The starting design was a 70-residue minibinder of three helices and a C-terminal strand, set against a MULE transposase domain-containing protein from Malvoideae.

Target sequence: MTVQKVTPNSPPHFKRFYVCFDSLKKGWKEGCRPILRLDGCFLKGPFKSELLSAVGRDANNQMYPVAWAIVEVECTDSWAWFLNLLAPDLNLEDGFGFTIISDQQKGLEIAINDVLPRVEHRNCARHVFANWIGRKKAKSYEFDF

Starting binder sequence: MTIEEKNELTAVLSFLFIAIKNGDSEEYIKQLKELVIETAKKYSFDEVLEVFKKIIKLLEEGDYRLVVVN

Computed backbone of the complex, before any changes:
């Protein structure tokens, strides 16, 4: 994310960033299904970085984003770091009672098993997940996609 | 804009806006600006503005947890 600086004594390091808005996590805990989709995607910019996302579904199956991170690369370490921050924000504990949906992202299954050993993990493509969740309902919500 | 495009734009704008709000380093803010420009350049001003307004609403409705690690 930040411009990497090269010094004589150390290599530059990429900063990791995580954000979770208070209103979104409260809304998720109070009104969303116990399901999260985890996605990673490549970001364009002056150097390569990846966006990690956790997205829920509300009671009307509308998309409900919860938290984001920017990391250097999508790997087990990055996902484990993200999940270790996400779990306390959403009170996931060891994952029991929750479902995580994802593609076969690199390193994600290992990270999920490590951080959330009791979660129900399902692999499905993003377009299949959207169809499974059902159709968008006409409704006003705090974060409307 | 697709849902995926909205999600991506929302994320990068959020990080930029929070960095500016918190008075982060000029170097960091410059990098986030460049990331936002690259992400947003294919969208209309109105599309970007709509996303920006939603982020402002989120910031007005409460706090947030931000974690930054070198």
């Amino acid at each position: 994310m930040t411009v990497q600086k090269v010094t004589p004594n150390s290599p530059p390091h990429f900063k990791r960033f995580y954000v979770c808005f208070d209103s979104l996590k409260k809304g998720w805990k109070e009104g969303c299904r116990p399901i999260l989709r985890l996605d990673g995607c490549f970001l364009k910019g002056p150097f390569k970085s990846e966006l990690l996302s956790a997205v829920g579904r509300d009671a009307n199956n509308q998309m409900y984003p919860v938290a984001w991170a920017i990391v250097e690369v999508e790997c087990t370490d990055s996902w484990a770091w993200f999940l270790n921050l996400l779990a306390p924000d959403l009170n996931l504990e060891d994952g029991f009672g929750f479902t995580i949906i994802s593609d076969q992202q690199k390193g994600l299954e290992i990270a999920i098993n490590d951080v959330l050993p009791r979660v129900e993990h399902r692999n499905c493509a993003r377009h299949v997940f959207a169809n499974w969740i059902g159709r968008k309902k006409a409704k006003s919500y705090e974060f409307d996609f | 804009m697709t849902i995926e495009e909205k999600n991506e734009l929302t994320a990068v704008l959020s990080f930029l806006f929070i960095a500016i709000k918190n008075g982060d380093s000029e170097e960091y803010i410059k990098q986030l600006k460049e990331l936002v420009i690259e992400t947003a350049k294919k969208y209309s001003f109105d599309e970007v503005l709509e996303v920006f307004k939603k982020i402002i609403k989120l910031l007005e409705e409460g706090d947030y947890r931000l974690v930054v690690v070198n």

All structures and outcomes here are unverified computed predictions, not measurements.

Helix 1 lay across the target's sheet, with binder F15 among target F17, Y18, V19, W68, A69 and I70. Helix 2 rested along target L43 to F47, and helix 3 met target F21 and L24. The binder's strand paired with the backbone of target R16, Y18 and C20. Each design below carried edits to the binder and was compared with the baseline, the best design up to then.

## Design 1

Note on T10I with I18M: predicted affinity weakened. In helix 1, I10 kept target W68 and added F145, but M18 left target F21 and only grazed V19. Flexible methionine may have covered that ring less well than isoleucine.

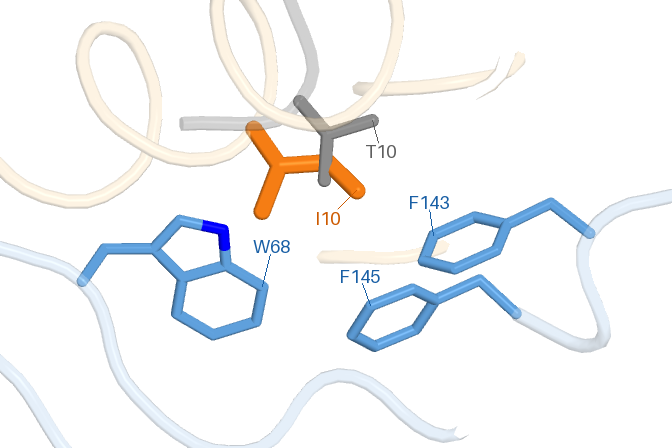
T10I near target W68, F143 and F145, with the old side chain gray, the new one orange and target residues blue. Dashes in these pictures mark polar contacts in a single prediction; some don't hold up in repeat predictions, and the text doesn't count them.

## Design 2

When the binder carried N7H and V68L, its predicted affinity fell. H7 in helix 1 touched target V55 and W68 but lost asparagine's hydrogen bonds to S53 and W68, a plausible cost. On the strand, L68 kept target F17 and released K15.

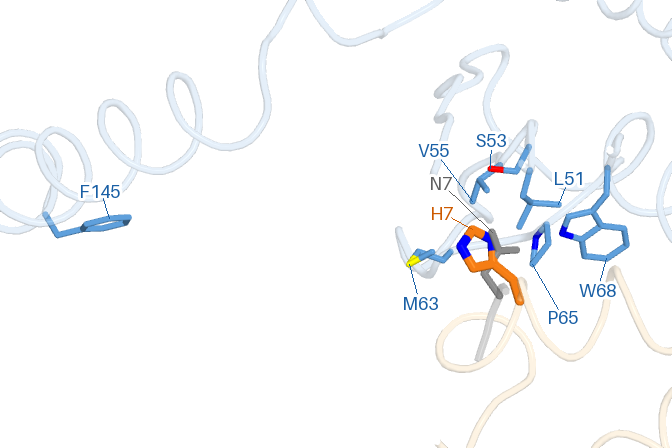
N7H near target S53, V55 and W68.

## Design 3

The verdict on F15V with R65V was reduced predicted binding. The binder shifted, and V15 reached only target F17, probably being too small for phenylalanine's hydrophobic site. V65 kept the backbone pairing with target C20 but lost the salt bridge to D89 and the hydrogen bond to L85.

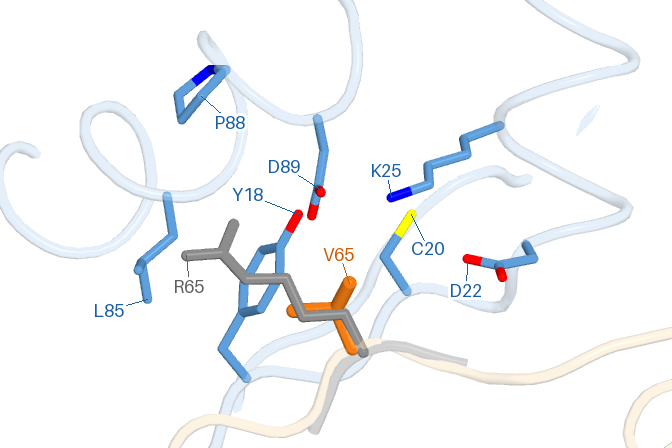
R65V near target Y18, C20, L85 and D89.

## Design 4

The set R65E and V69D roughly matched the baseline in predicted binding and was not kept. E65 put a like charge beside target D89, while D69 gained a salt bridge to target R16. Both retained their backbone pairing. The charge effects may have cancelled, or both may have mattered little.

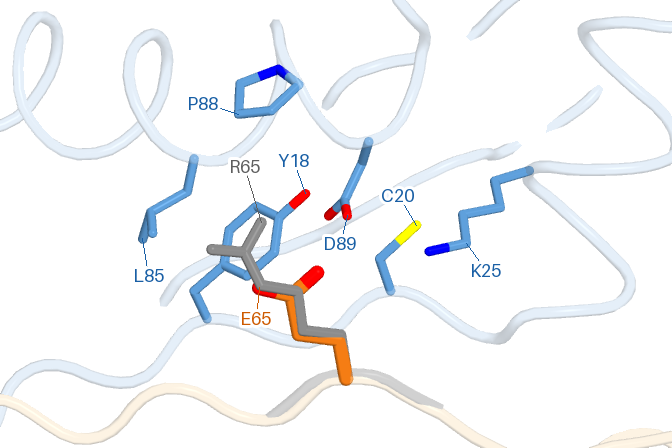
R65E near target C20, L85 and D89.

## Design 5

In terms of predicted binding, L35I with K54S was a large improvement, and it became the baseline. I35 in helix 2 sat against target L43, as leucine had. S54 in helix 3 gave up lysine's hydrogen bond to the backbone of target D144, and binder Y28 gained target H13. These modest changes did not explain the gain.

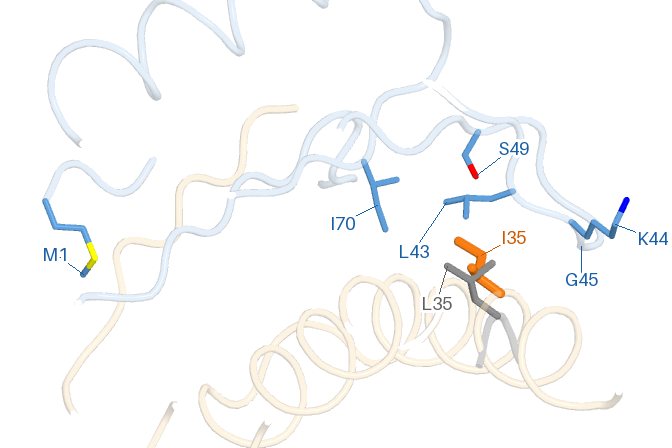
L35I near target L43, K44 and G45.

## Design 6

Note on E4R with L58R: predicted affinity weakened sharply. R4 in helix 1 traded contact with target R126 for a salt bridge to D39. R58 in helix 3 still met target F21 and L24, but a charge probably suited those nonpolar neighbours poorly.

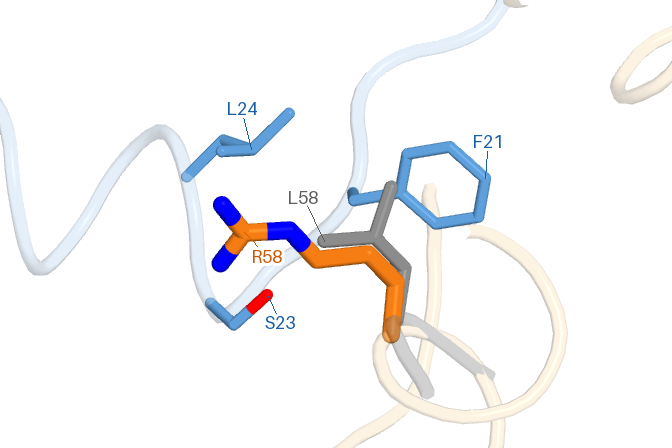
L58R near target F21, S23 and L24.

## Design 7

With G62T and V67I, the binder's expected affinity fell. Threonine gave loop position 62 contacts with target F21 and S23, while I67 kept valine's partners, target Y18 and L85. However, binder L58 lost target L24, and binder D63 neared the like-charged target D22. Replacing glycine may have distorted the loop.

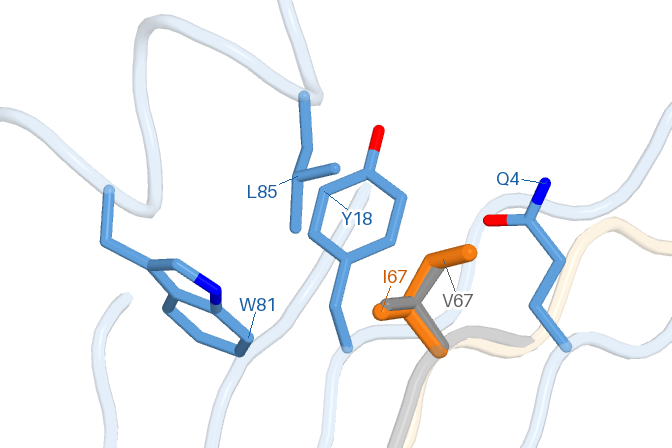
V67I near target Y18, W81 and L85.

## Design 8

The verdict on R65L with V68E was greatly reduced predicted binding. L65 met target Y18 and stayed paired with C20, but lost L85 and D89. E68 exchanged target F14 for a salt bridge to K15. Design 4 had tolerated losing R65, so the charge at 68, beside target F17, was a plausible cause.

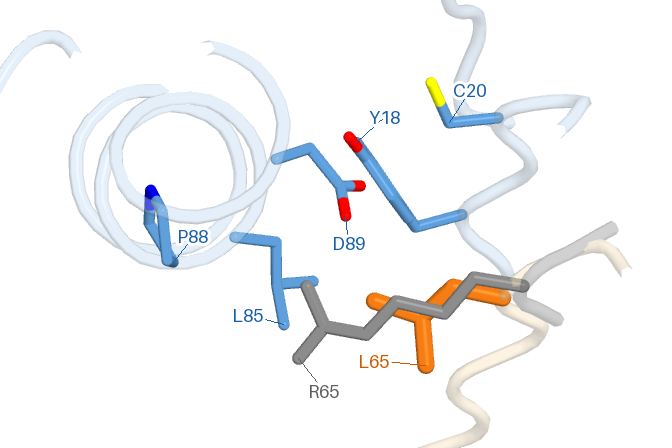
R65L near target Y18, C20 and D89.

## Design 9

The set E4D and I18R stood far below the baseline in predicted binding, with no reliable placement on the target. In helix 1, E4 had touched target R126, and I18 had covered V19 and F21. Arginine was probably ill suited to that hydrophobic patch.

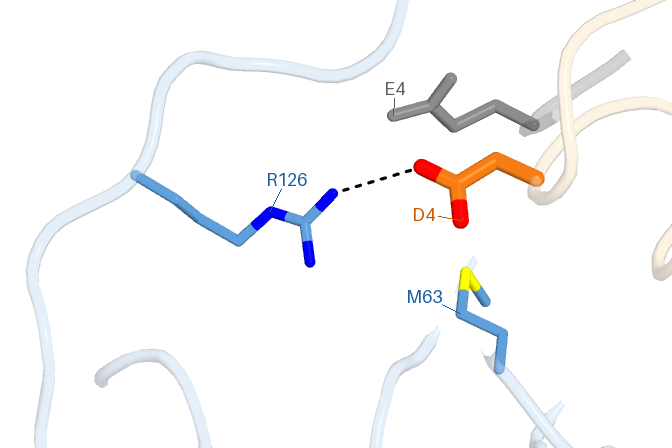
E4D near target M63 and R126.

## Design 10

In terms of predicted binding, E8Y with E27K was a large step backward. Y8 in helix 1 kept target L43 but lost L51, and K27 in helix 2 lost a glancing contact with target P12. The binder moved, taking its F15 off target V19 and W68. The bulky tyrosine may have displaced helix 1.

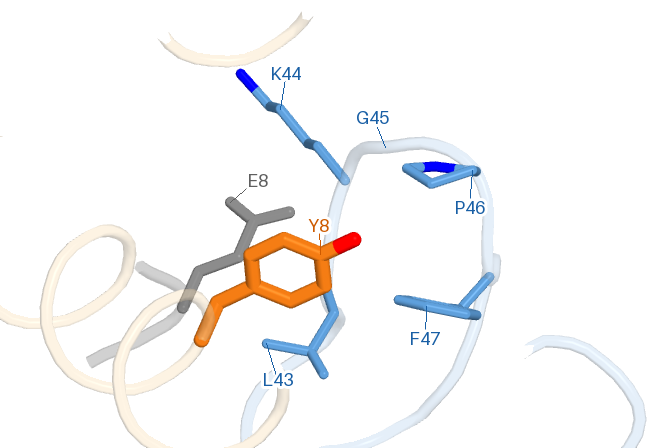
E8Y near target L43 to F47, with the old binder laid onto the new pose.

## Design 11

Note on A11R with Y28L: predicted affinity dropped steeply, and the binder's position became uncertain. A11 in helix 1 had nestled against target L51 and W68, where arginine likely lacked room. Y28 in helix 2 had covered target P12, H13 and F14.

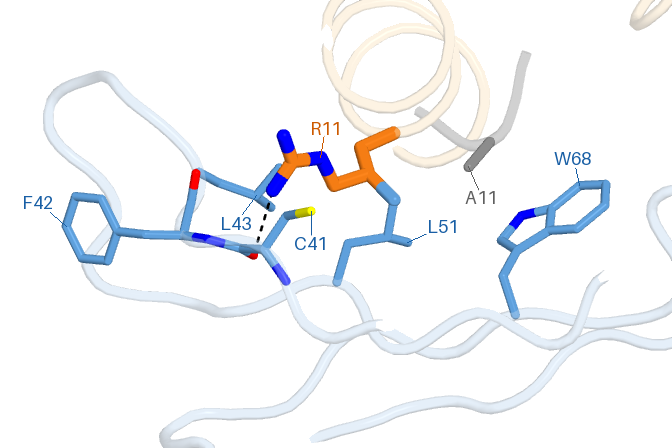
A11R near target L43, L51 and W68.

## Design 12

Once the binder carried F15L and L58A, its predicted affinity fell greatly, and no dependable complex emerged. Both edits removed hydrophobic bulk, one from the site around target V19 and W68, the other from beside target F21 and L24. This may have loosened two helices at once.

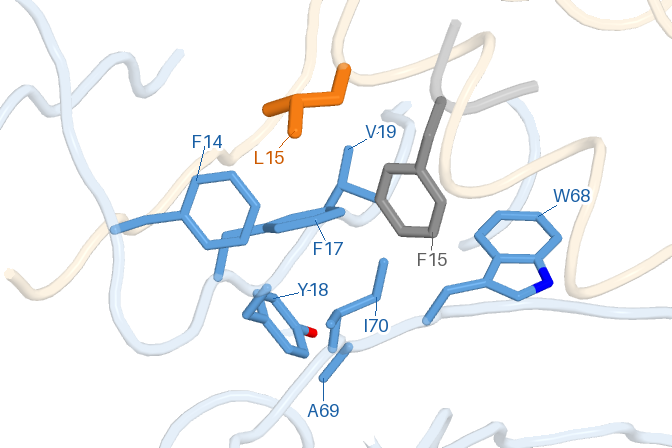
F15L near target F17, V19, W68 and I70.

## Design 13

The verdict on F15L with E27K was much weaker predicted binding. L15 reached only target F14 and F17, and K27 held no lasting contact. The binder shifted, its E8 and A11 both leaving target L51. Leucine seemed a poor substitute for the ring, though E27K had also accompanied the shift in design 10.

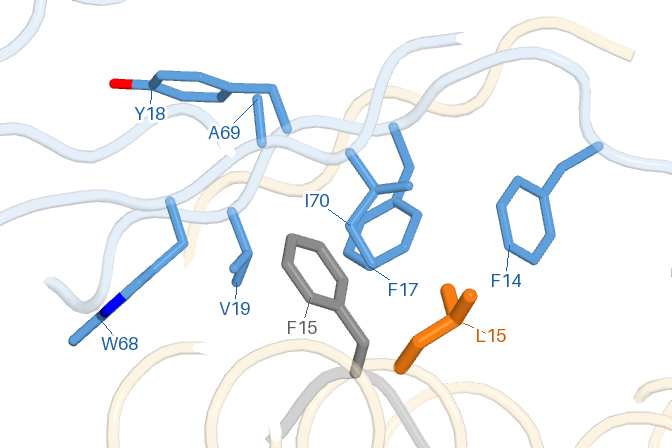
F15L near target F14, F17 and W68.

## Design 14

The set I35E and V68F fell far short of the baseline in predicted binding. E35 kept target L43 and added hydrogen bonds to the backbone of G45 and F47. F68 kept target F14 and F17 and gained a backbone bond to V6. The added contacts did not explain the loss, though partly burying glutamate may have been costly.

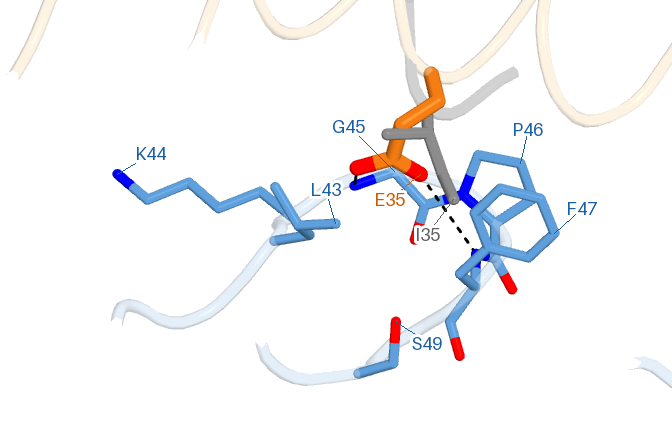
I35E near target L43, G45, P46 and F47.

## Design 15

In terms of predicted binding, F15V with R65V, now on the baseline from design 5, was a large step backward. V15 held target F17 and I70 but lost V19, W68 and A69. V65 again lacked the salt bridge to target D89. Given design 4, the missing ring seemed the likelier cause.

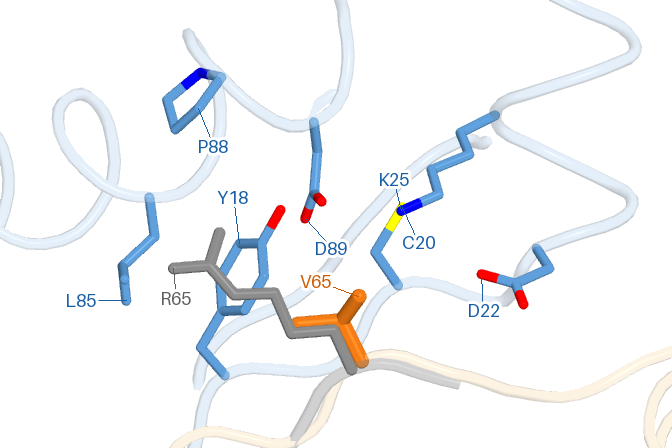
R65V near target Y18, C20 and D89.

## Design 16

Note on Y28D with Q31N: predicted affinity improved, and this became the baseline. In helix 2, D28 left tyrosine's partners, target P12, H13 and F14, for F17 and a salt bridge with K15. N31 kept target F47 and added P46. The charge pair, a closer fit to the target's loop, or both may have helped.

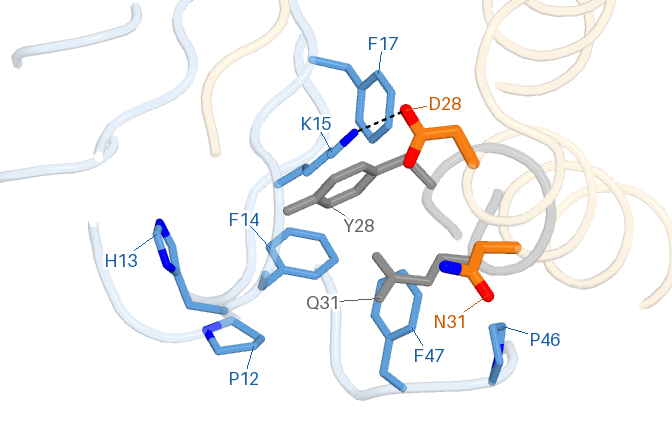
Y28D and Q31N near target K15, F17, P46 and F47.

## Design 17

With F15W and Y64L, the binder's expected affinity fell steeply, and it could not be placed with confidence. Tryptophan may have overfilled the site between target F17 and W68. Leucine also removed the strand's aromatic ring that had rested on target V19 and F21.

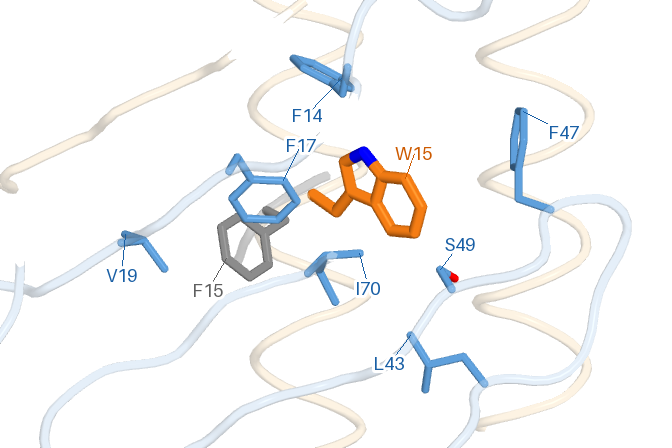
F15W near target F17, V19 and I70.

## Design 18

The verdict on A11V with L59N was far weaker predicted binding, again without a trustworthy pose. Even valine may have crowded target L51 and W68, while asparagine put a polar group where L59 of helix 3 had touched target F21.

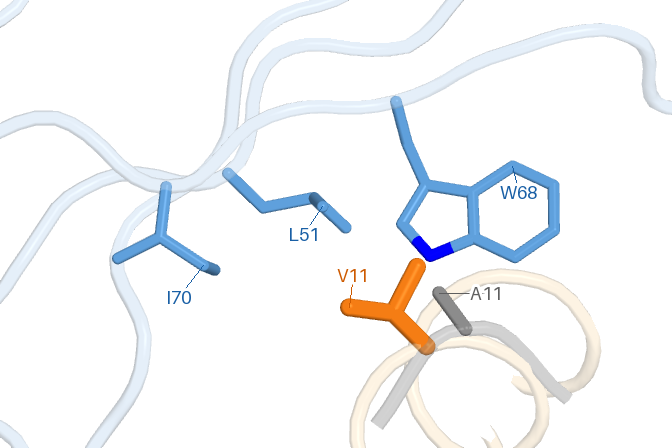
A11V near target L51, W68 and I70.

## What the predictions favored

Design 16 was the best overall, carrying L35I, K54S, Y28D and Q31N. Its interface was modelled with confidence, and its predicted binding was far better than the start's.

Final binder sequence: MTIEEKNELTAVLSFLFIAIKNGDSEEDIKNLKEIVIETAKKYSFDEVLEVFKSIIKLLEEGDYRLVVVN

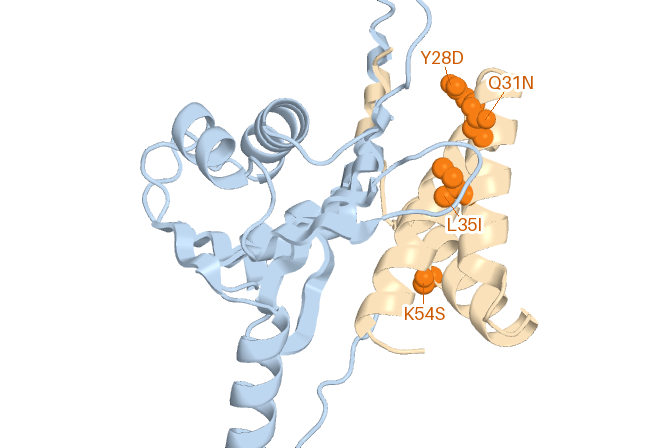
The final complex, with the target pale blue, the binder pale orange and side chains that differ from the start as orange spheres.

Edits always came in pairs, so single-position preferences remained inferences. In helix 1, the predictions favored phenylalanine at 15 in the hydrophobic site on the target's sheet, a small alanine at 11 against target L51 and W68, and asparagine at 7 bonding to target S53 and W68. Around target F21, they favored nonpolar bulk from binder I18, L58, L59 and Y64.

In helix 2, they favored isoleucine at 35 on target L43, paired with serine at 54 in helix 3, and aspartate at 28 facing target K15, paired with asparagine at 31. The strand's backbone pairing with target R16, Y18 and C20 persisted through varied side chains, although valine fared best at 68, and the salt bridge from binder R65 appeared replaceable.

The changes to avoid were resizing position 15, enlarging 8 or 11, replacing the loop glycine at 62, and putting charged or polar groups at 18, 35, 58 or 59. Extra hydrogen bonds and salt bridges alone did not ensure better predicted binding.